Student: Which surface of the target does this nanobody cover?

Tutor: In the model, a patch of short helices and loops on the cytochrome b5 heme-binding domain of SCS7, the ceramide very long chain fatty acid hydroxylase of Saccharomyces cerevisiae. Every structure and effect we discuss is computed, not measured.

Student: Here is the target: LELFSKKTVQEHNTANDCWVTYQNRKIYDVTRFLSEHPGGDESILDYAGKDITEIMKDSDVHEHSDSAYEILEDEYLIGYLA

And the starting nanobody: EVQLVESGGGLVQPGGSLTLSCAASGSITPIERMAWYRQAPGKKRELVAEIRYRGSTNYMDSVKGRFTISRDNAKNSVYLQMNSLRAEDTAVYYCAAELPSPFRPPEQHWGQGTLVTVSS

A model of the two together, with the target as the first chain:
């Protein structure tokens, strides 16, 4: 998998080109997720180009199953922060 | 938008078998959880079996050993193999799917249901 700078990740910050980071390390390209769930989890757009670690720990999202993390890892992981 | 279409219901004698199928169309995103629920007349809808993205399963106690849930992620499909059917299994069976939602609880999508009748 490829290494990207934080600046590069921050450039992928729109609904049509959306990357997020997790634990300031893993980079997920969630553009396809957004296009397939119009009107779904619109809050992901607030984190386009940003790290989602803290929002994933928030009590409002603590109901995530292990499967949600497995899907991020298996389907959307594109690389790591340099 | 995800659409779920169930098939395979029908009339079967006690001790018989049926395979229910459910196909999710309109989604190219992996489905987090697929499940079968059932509802008999005058009763609450109840979870029968569920299967998660990497294949872990859970069953209601009364169907363990008789029913097997499986999924085909390439087809976005879920199956319920029902063996040793009993009159108490008579119900409308509903397919359910949960799409991933990183910041909110998953929203369930439901099929229209398929009737299973176990009767002599």
């Amino acid at each position: 998998l490829e290494l990207f700078s934080k600046k590069t990740v921050q450039e992928h910050n729109t609904a049509n080109d959306c990357w997020v980071t997790y634990q300031n390390r893993k980079i997920y390209d969630v553009t396809r997720f957004l296009s397939e769930h119009p009107g779904g989890d619109e809050s992901i757009l607030d984190y386009a180009g940003k790290d989602i670690t803290e929002i994933m720990k928030d009590s409002d999202v603590h109901e995530h199953s292990d499967s949600a993390y497995e899907i991020l890892e298996d389907e959307y992981l594109i690389g790591y922060l340099a | 938008e995800v659409q779920l279409v169930e098939s395979g219901g029908g009339l079967v004698q006690p001790g018989g078998s049926l395979t229910l199928s459910c196909a999710a169309s309109g989604s190219i995103t992996p489905i987090e959880r697929m499940a079968w629920y059932r509802q008999a007349p005058g009763k609450k809808r109840e979870l029968v079996a569920e299967i998660r993205y990497r294949g872990s399963t859970n069953y209601m106690d009364s169907v363990k050993g008789r029913f097997t849930i499986s999924r085909d992620n390439a087809k976005n499909s879920v199956y319920l193999q029902m063996n040793s059917l009993r009159a108490e299994d008579t119900a409308v069976y509903y397919c359910a799917a949960e799409l991933p939602s990183p910041f909110r609880p998953p929203e369930q999508h439901w099929g229209q249901g398929t009737l299973v009748t176990v009767s002599s």

Numbering runs sequentially along each chain, without an antibody scheme. What does L99N in the binder's CDR3 do?

Tutor: Predicted affinity falls relative to the parent, meaning the best design so far. A hydrophobic side chain becomes a polar amide, but neither design is placed reliably on the target, so contacts cannot say why.

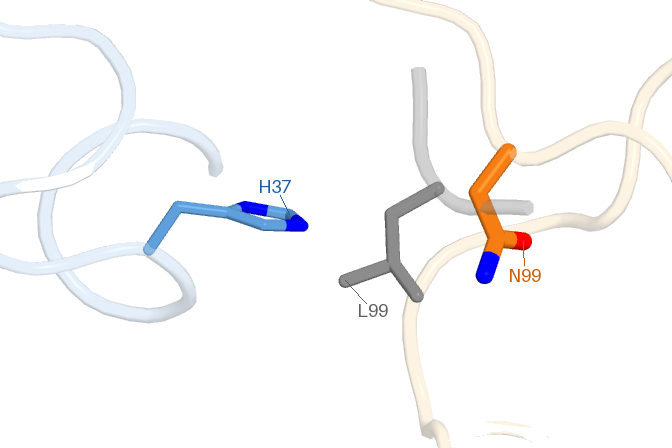
L99N near target H37, with the old side chain gray, the new one orange and the target blue. Dashes in these pictures mark polar contacts in a single prediction; the discussion ignores those that don't recur across predictions.

Student: What about I28Y in CDR1 with Y53H in CDR2?

Tutor: That mutant is a poorer predicted binder. Its placement is uncertain too, and the two effects cannot be separated.

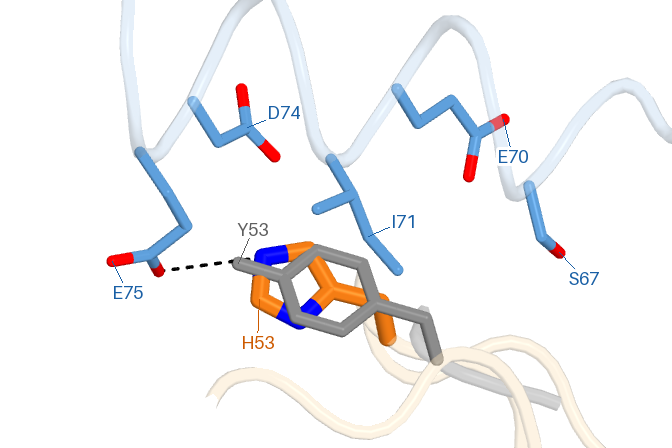
Y53H with target S67, E70, I71, D74 and E75.

Student: And L99R?

Tutor: It comes out behind in the prediction. With both asparagine and arginine trailing leucine, this position may prefer a hydrophobic residue, though no dependable structure supports that inference.

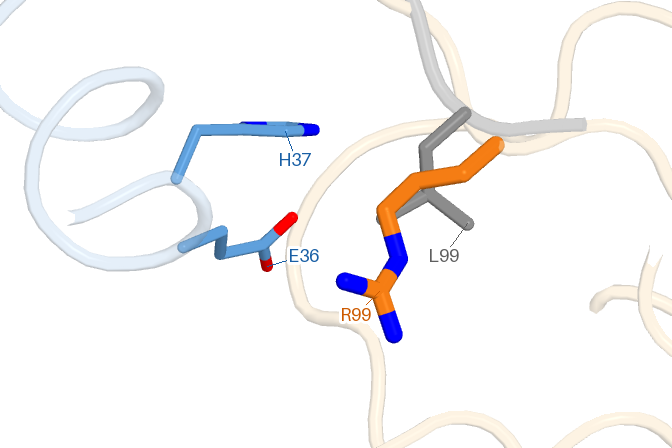
L99R beside target E36 and H37.

Student: How does E32Y in CDR1 fare?

Tutor: It is expected to reduce affinity. An aromatic ring takes the place of a carboxylate, and the binding mode stays unresolved.

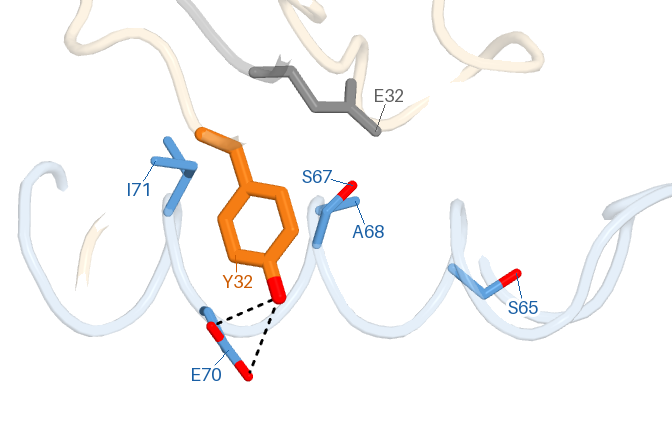
E32Y with target S65, S67, A68 and I71.

Student: S101G in CDR3?

Tutor: Predicted affinity is about the same, so serine stays. Removing the hydroxyl and freeing the backbone does not settle the nanobody's position.

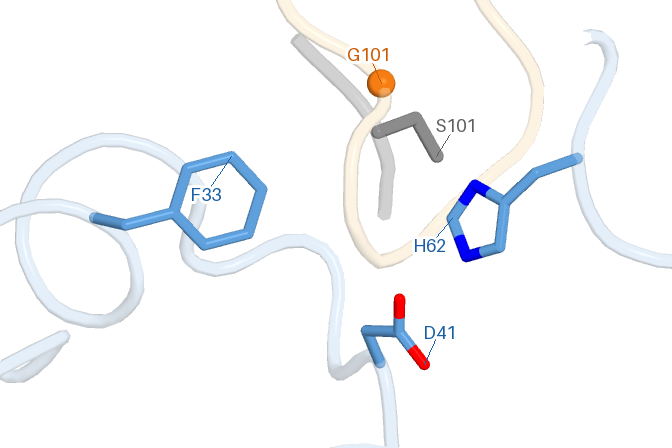
S101G with target F33, D41 and H62.

Student: What happens with P30Y in CDR1?

Tutor: The mutant is less likely to bind, by the model. Proline may help shape the loop, but there are no trustworthy contacts to compare.

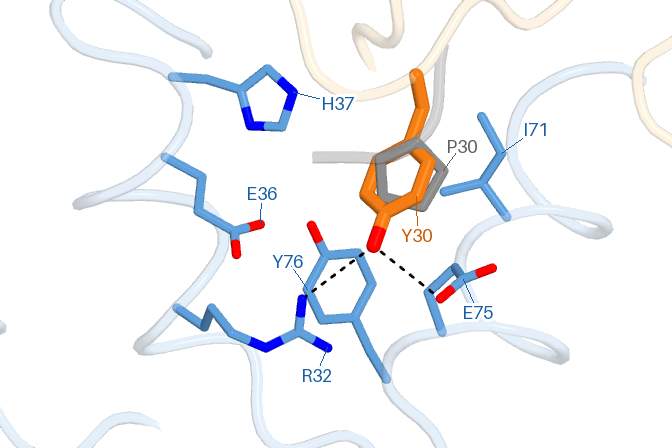
P30Y with target E36, H37, I71, E75 and Y76.

Student: And T29E with E32H, in the same loop?

Tutor: Predicted affinity falls. The pair moves a negative charge along CDR1, but the placement remains too uncertain to explain the loss.

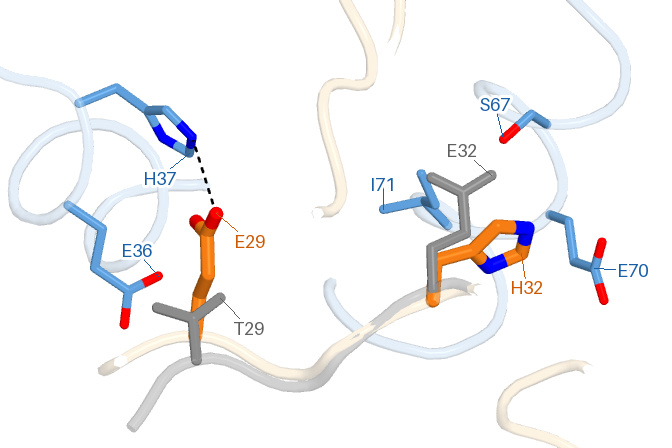
T29E and E32H near target E36, H37, S67 and E70, with the old binder laid onto the new pose.

Student: What does R52S in CDR2 do?

Tutor: It gives a better predicted binder, which becomes the parent. The nanobody now has a defined position, in which its S52 only grazes target S67 and E70. Since serine contributes so little contact, the gain probably comes from removing arginine, whose length may obstruct the approach even to an acidic surface.

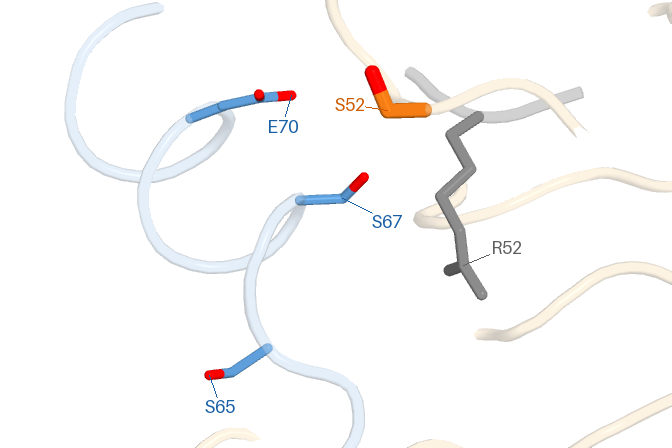
R52S with target S65, S67 and E70.

Student: On that parent, what about R54G in CDR2 with F103L in CDR3?

Tutor: The pair comes out behind in the prediction. In the parent, binder R54 forms a salt bridge with target D74 and lies against E70, with a backbone hydrogen bond there. Binder F103 nestles among target S43, I44, Y47, I52, I55 and M56. The mutant can no longer be placed reliably. Losing the charge pair is a plausible cause, but neither replacement is isolated.

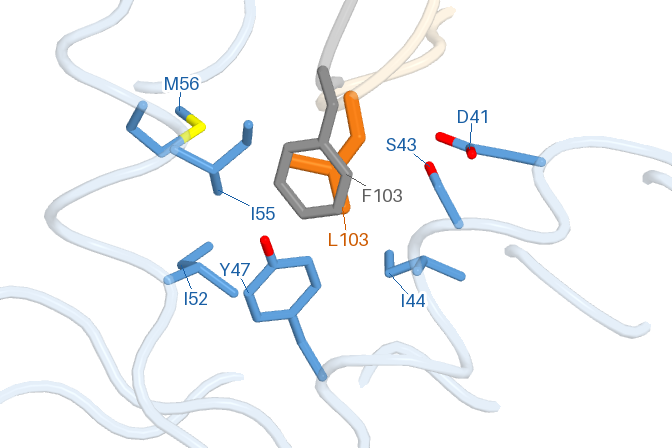
F103L with target I44, Y47, I52, I55 and M56.

Student: And Y53W?

Tutor: Predicted affinity holds level, and tyrosine stays. Either ring lies along target S67, E70, I71, D74 and E75, and the backbone hydrogen bond to S67 remains. Tyrosine hydrogen-bonds to target E75 and tryptophan to D74, apparently an even trade between large aromatic donors.

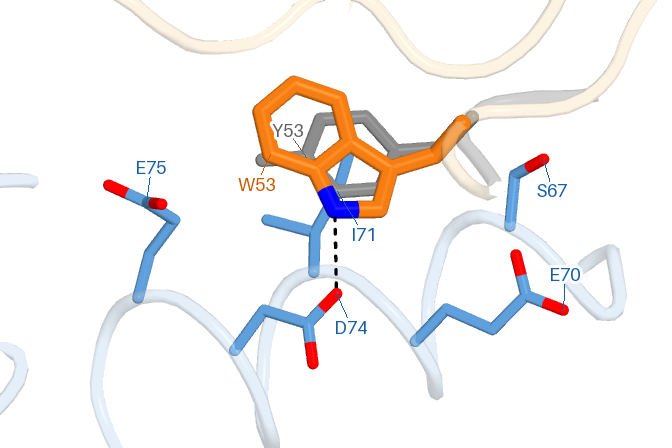
Y53W against target S67, E70, I71, D74 and E75.

Student: What about P100F with F103L, both in CDR3?

Tutor: Predicted affinity rises sharply, and both are carried forward. Binder P100 touches only target F33, whereas F100 reaches A68, I71, L72 and Y76, a hydrophobic patch well suited to a phenyl ring. Binder L103 keeps target I44, Y47, I55 and M56, gives up S43 and I52, and adds a backbone hydrogen bond to D41. Binder E32 also gains contacts with target S67 and I71. Burying the new ring may drive the gain, though the two replacements must share the credit.

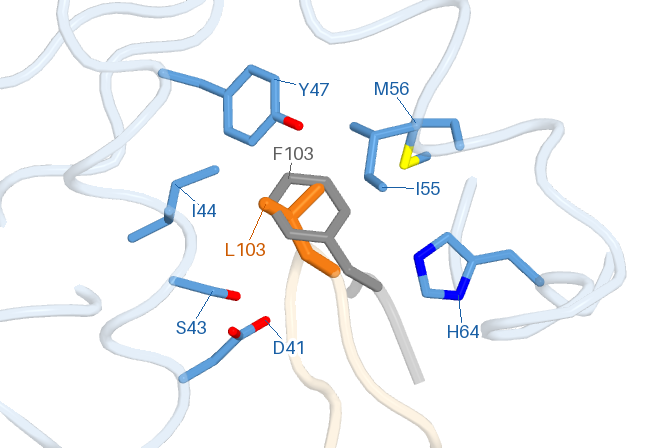
F103L with target D41, I44, Y47, I55 and M56.

Student: How does Y53S with L103F compare?

Tutor: It is a far poorer predicted binder. Binder S53 hydrogen-bonds to target E70 and touches I71, but lacks tyrosine's contacts with S67, D74 and E75. Binder F103 loses leucine's backbone bond to target D41, and binder E32 loses its bonds to target S65 and S67. Stripping the ring from position 53 probably hurts, although either replacement could contribute.

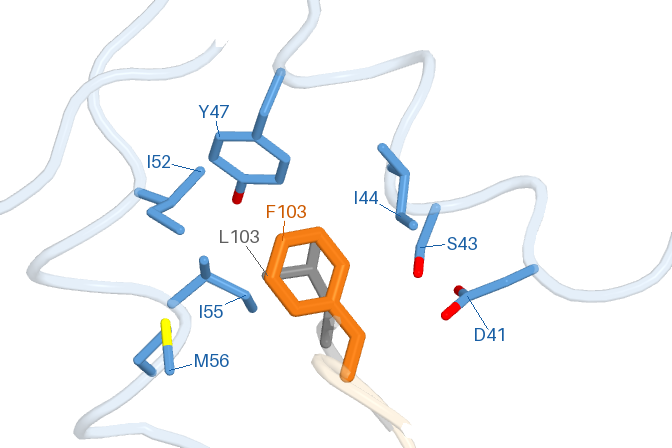
L103F with target D41, S43, I44, I52, I55 and M56.

Student: P105H, further along CDR3?

Tutor: That is expected to reduce affinity. Binder P105 rests on target H62, while histidine shifts to E63 and hydrogen-bonds to its backbone. The new bond seemingly fails to repay the lost packing, or the rigidity proline gives the loop.

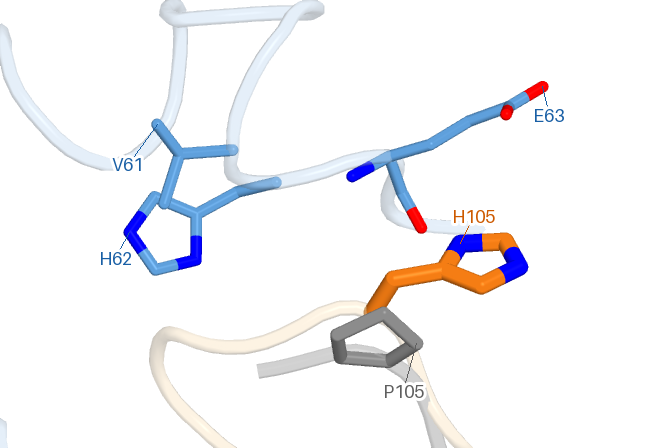
P105H with target V61, H62 and E63.

Student: What about S52T?

Tutor: The prediction hardly moves, so serine stays. Both side chains merely brush target S67, and hydrogen bonds elsewhere are both gained and lost. This fits the idea that binder position 52 mainly needs to be small.

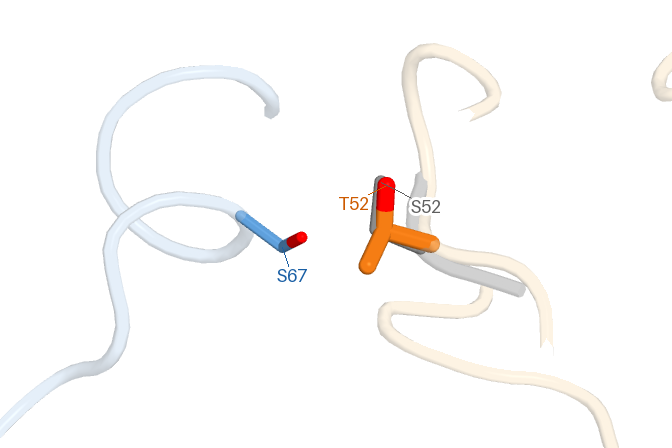
S52T beside target S67.

Student: And I28Y with Y53N?

Tutor: By the model, this mutant is less likely to bind. Binder residue 28 skims the edge of the site near target E36 either way. Binder N53 still reaches target S67 and I71, but drops E70, D74 and the hydrogen bond to E75, while binder E32 again loses its bonds to S65 and S67. That points toward the missing ring at 53 without proving it.

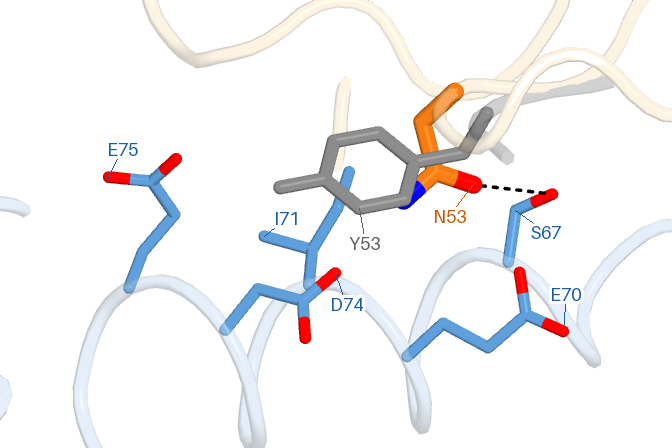
Y53N with target S67, E70, I71, D74 and E75.

Student: What does P102L in CDR3 do?

Tutor: It comes out slightly ahead in the prediction and is kept. Like proline, leucine touches target F33 and I44 and has a backbone hydrogen bond to H64, but it leaves D41 and extends to V30 and I52, presumably filling that hydrophobic space better. Binder F100 also picks up target F33. Losses may limit the gain: binder L103 leaves target Y47, and binder R104 loses a backbone bond to D41.

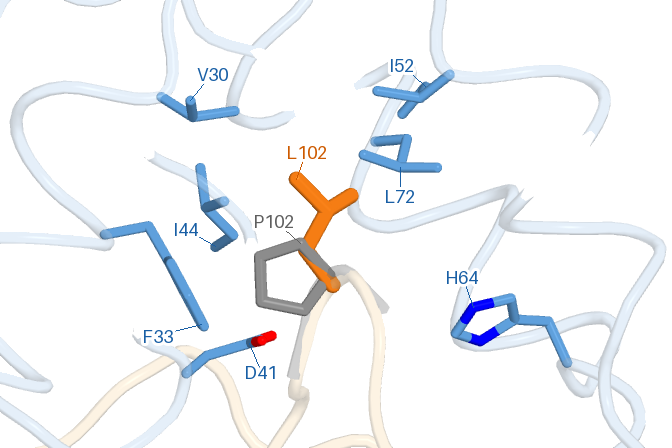
P102L with target V30, F33, D41, I44, I52 and H64.

Student: Which design ranks highest overall?

Tutor: The one carrying R52S, P100F, P102L and F103L, a far better predicted binder than the start, with a confidently modelled interface. Its sequence is: EVQLVESGGGLVQPGGSLTLSCAASGSITPIERMAWYRQAPGKKRELVAEISYRGSTNYMDSVKGRFTISRDNAKNSVYLQMNSLRAEDTAVYYCAAELFSLLRPPEQHWGQGTLVTVSS

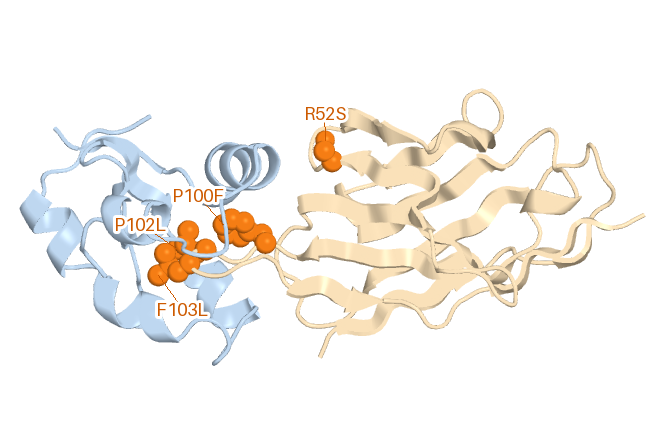
The whole final complex, with the target pale blue, the binder pale orange and side chains that differ from the start as orange spheres.

Student: So what does this target want from a binder?

Tutor: The predictions favor a hydrophobic CDR3: an aromatic ring at 100 against target F33, A68, I71, L72 and Y76, leucine at 102 reaching V30, I44 and I52, and leucine at 103 on I44 and I55. The support for 100 and 103 comes as a pair. Proline is preferred to histidine at 105, beside target H62.

In CDR2 they favor a small residue at 52, serine or threonine, and a large aromatic hydrogen-bond donor at 53, tyrosine or tryptophan, along the target's acidic helix. Binder R54 completes that face with salt bridges to target E73 and D74. In CDR1, they favor keeping P30 against target I71, E75 and Y76, and E32 bonded to target S65 and S67.

They argue against arginine at binder position 52, however acidic the target looks, and against polar residues at 99 or tyrosine at 30 or 32, though those last results come from designs with no settled placement. Shrinking 53 or 54 also looks unfavorable, on the evidence of paired replacements alone.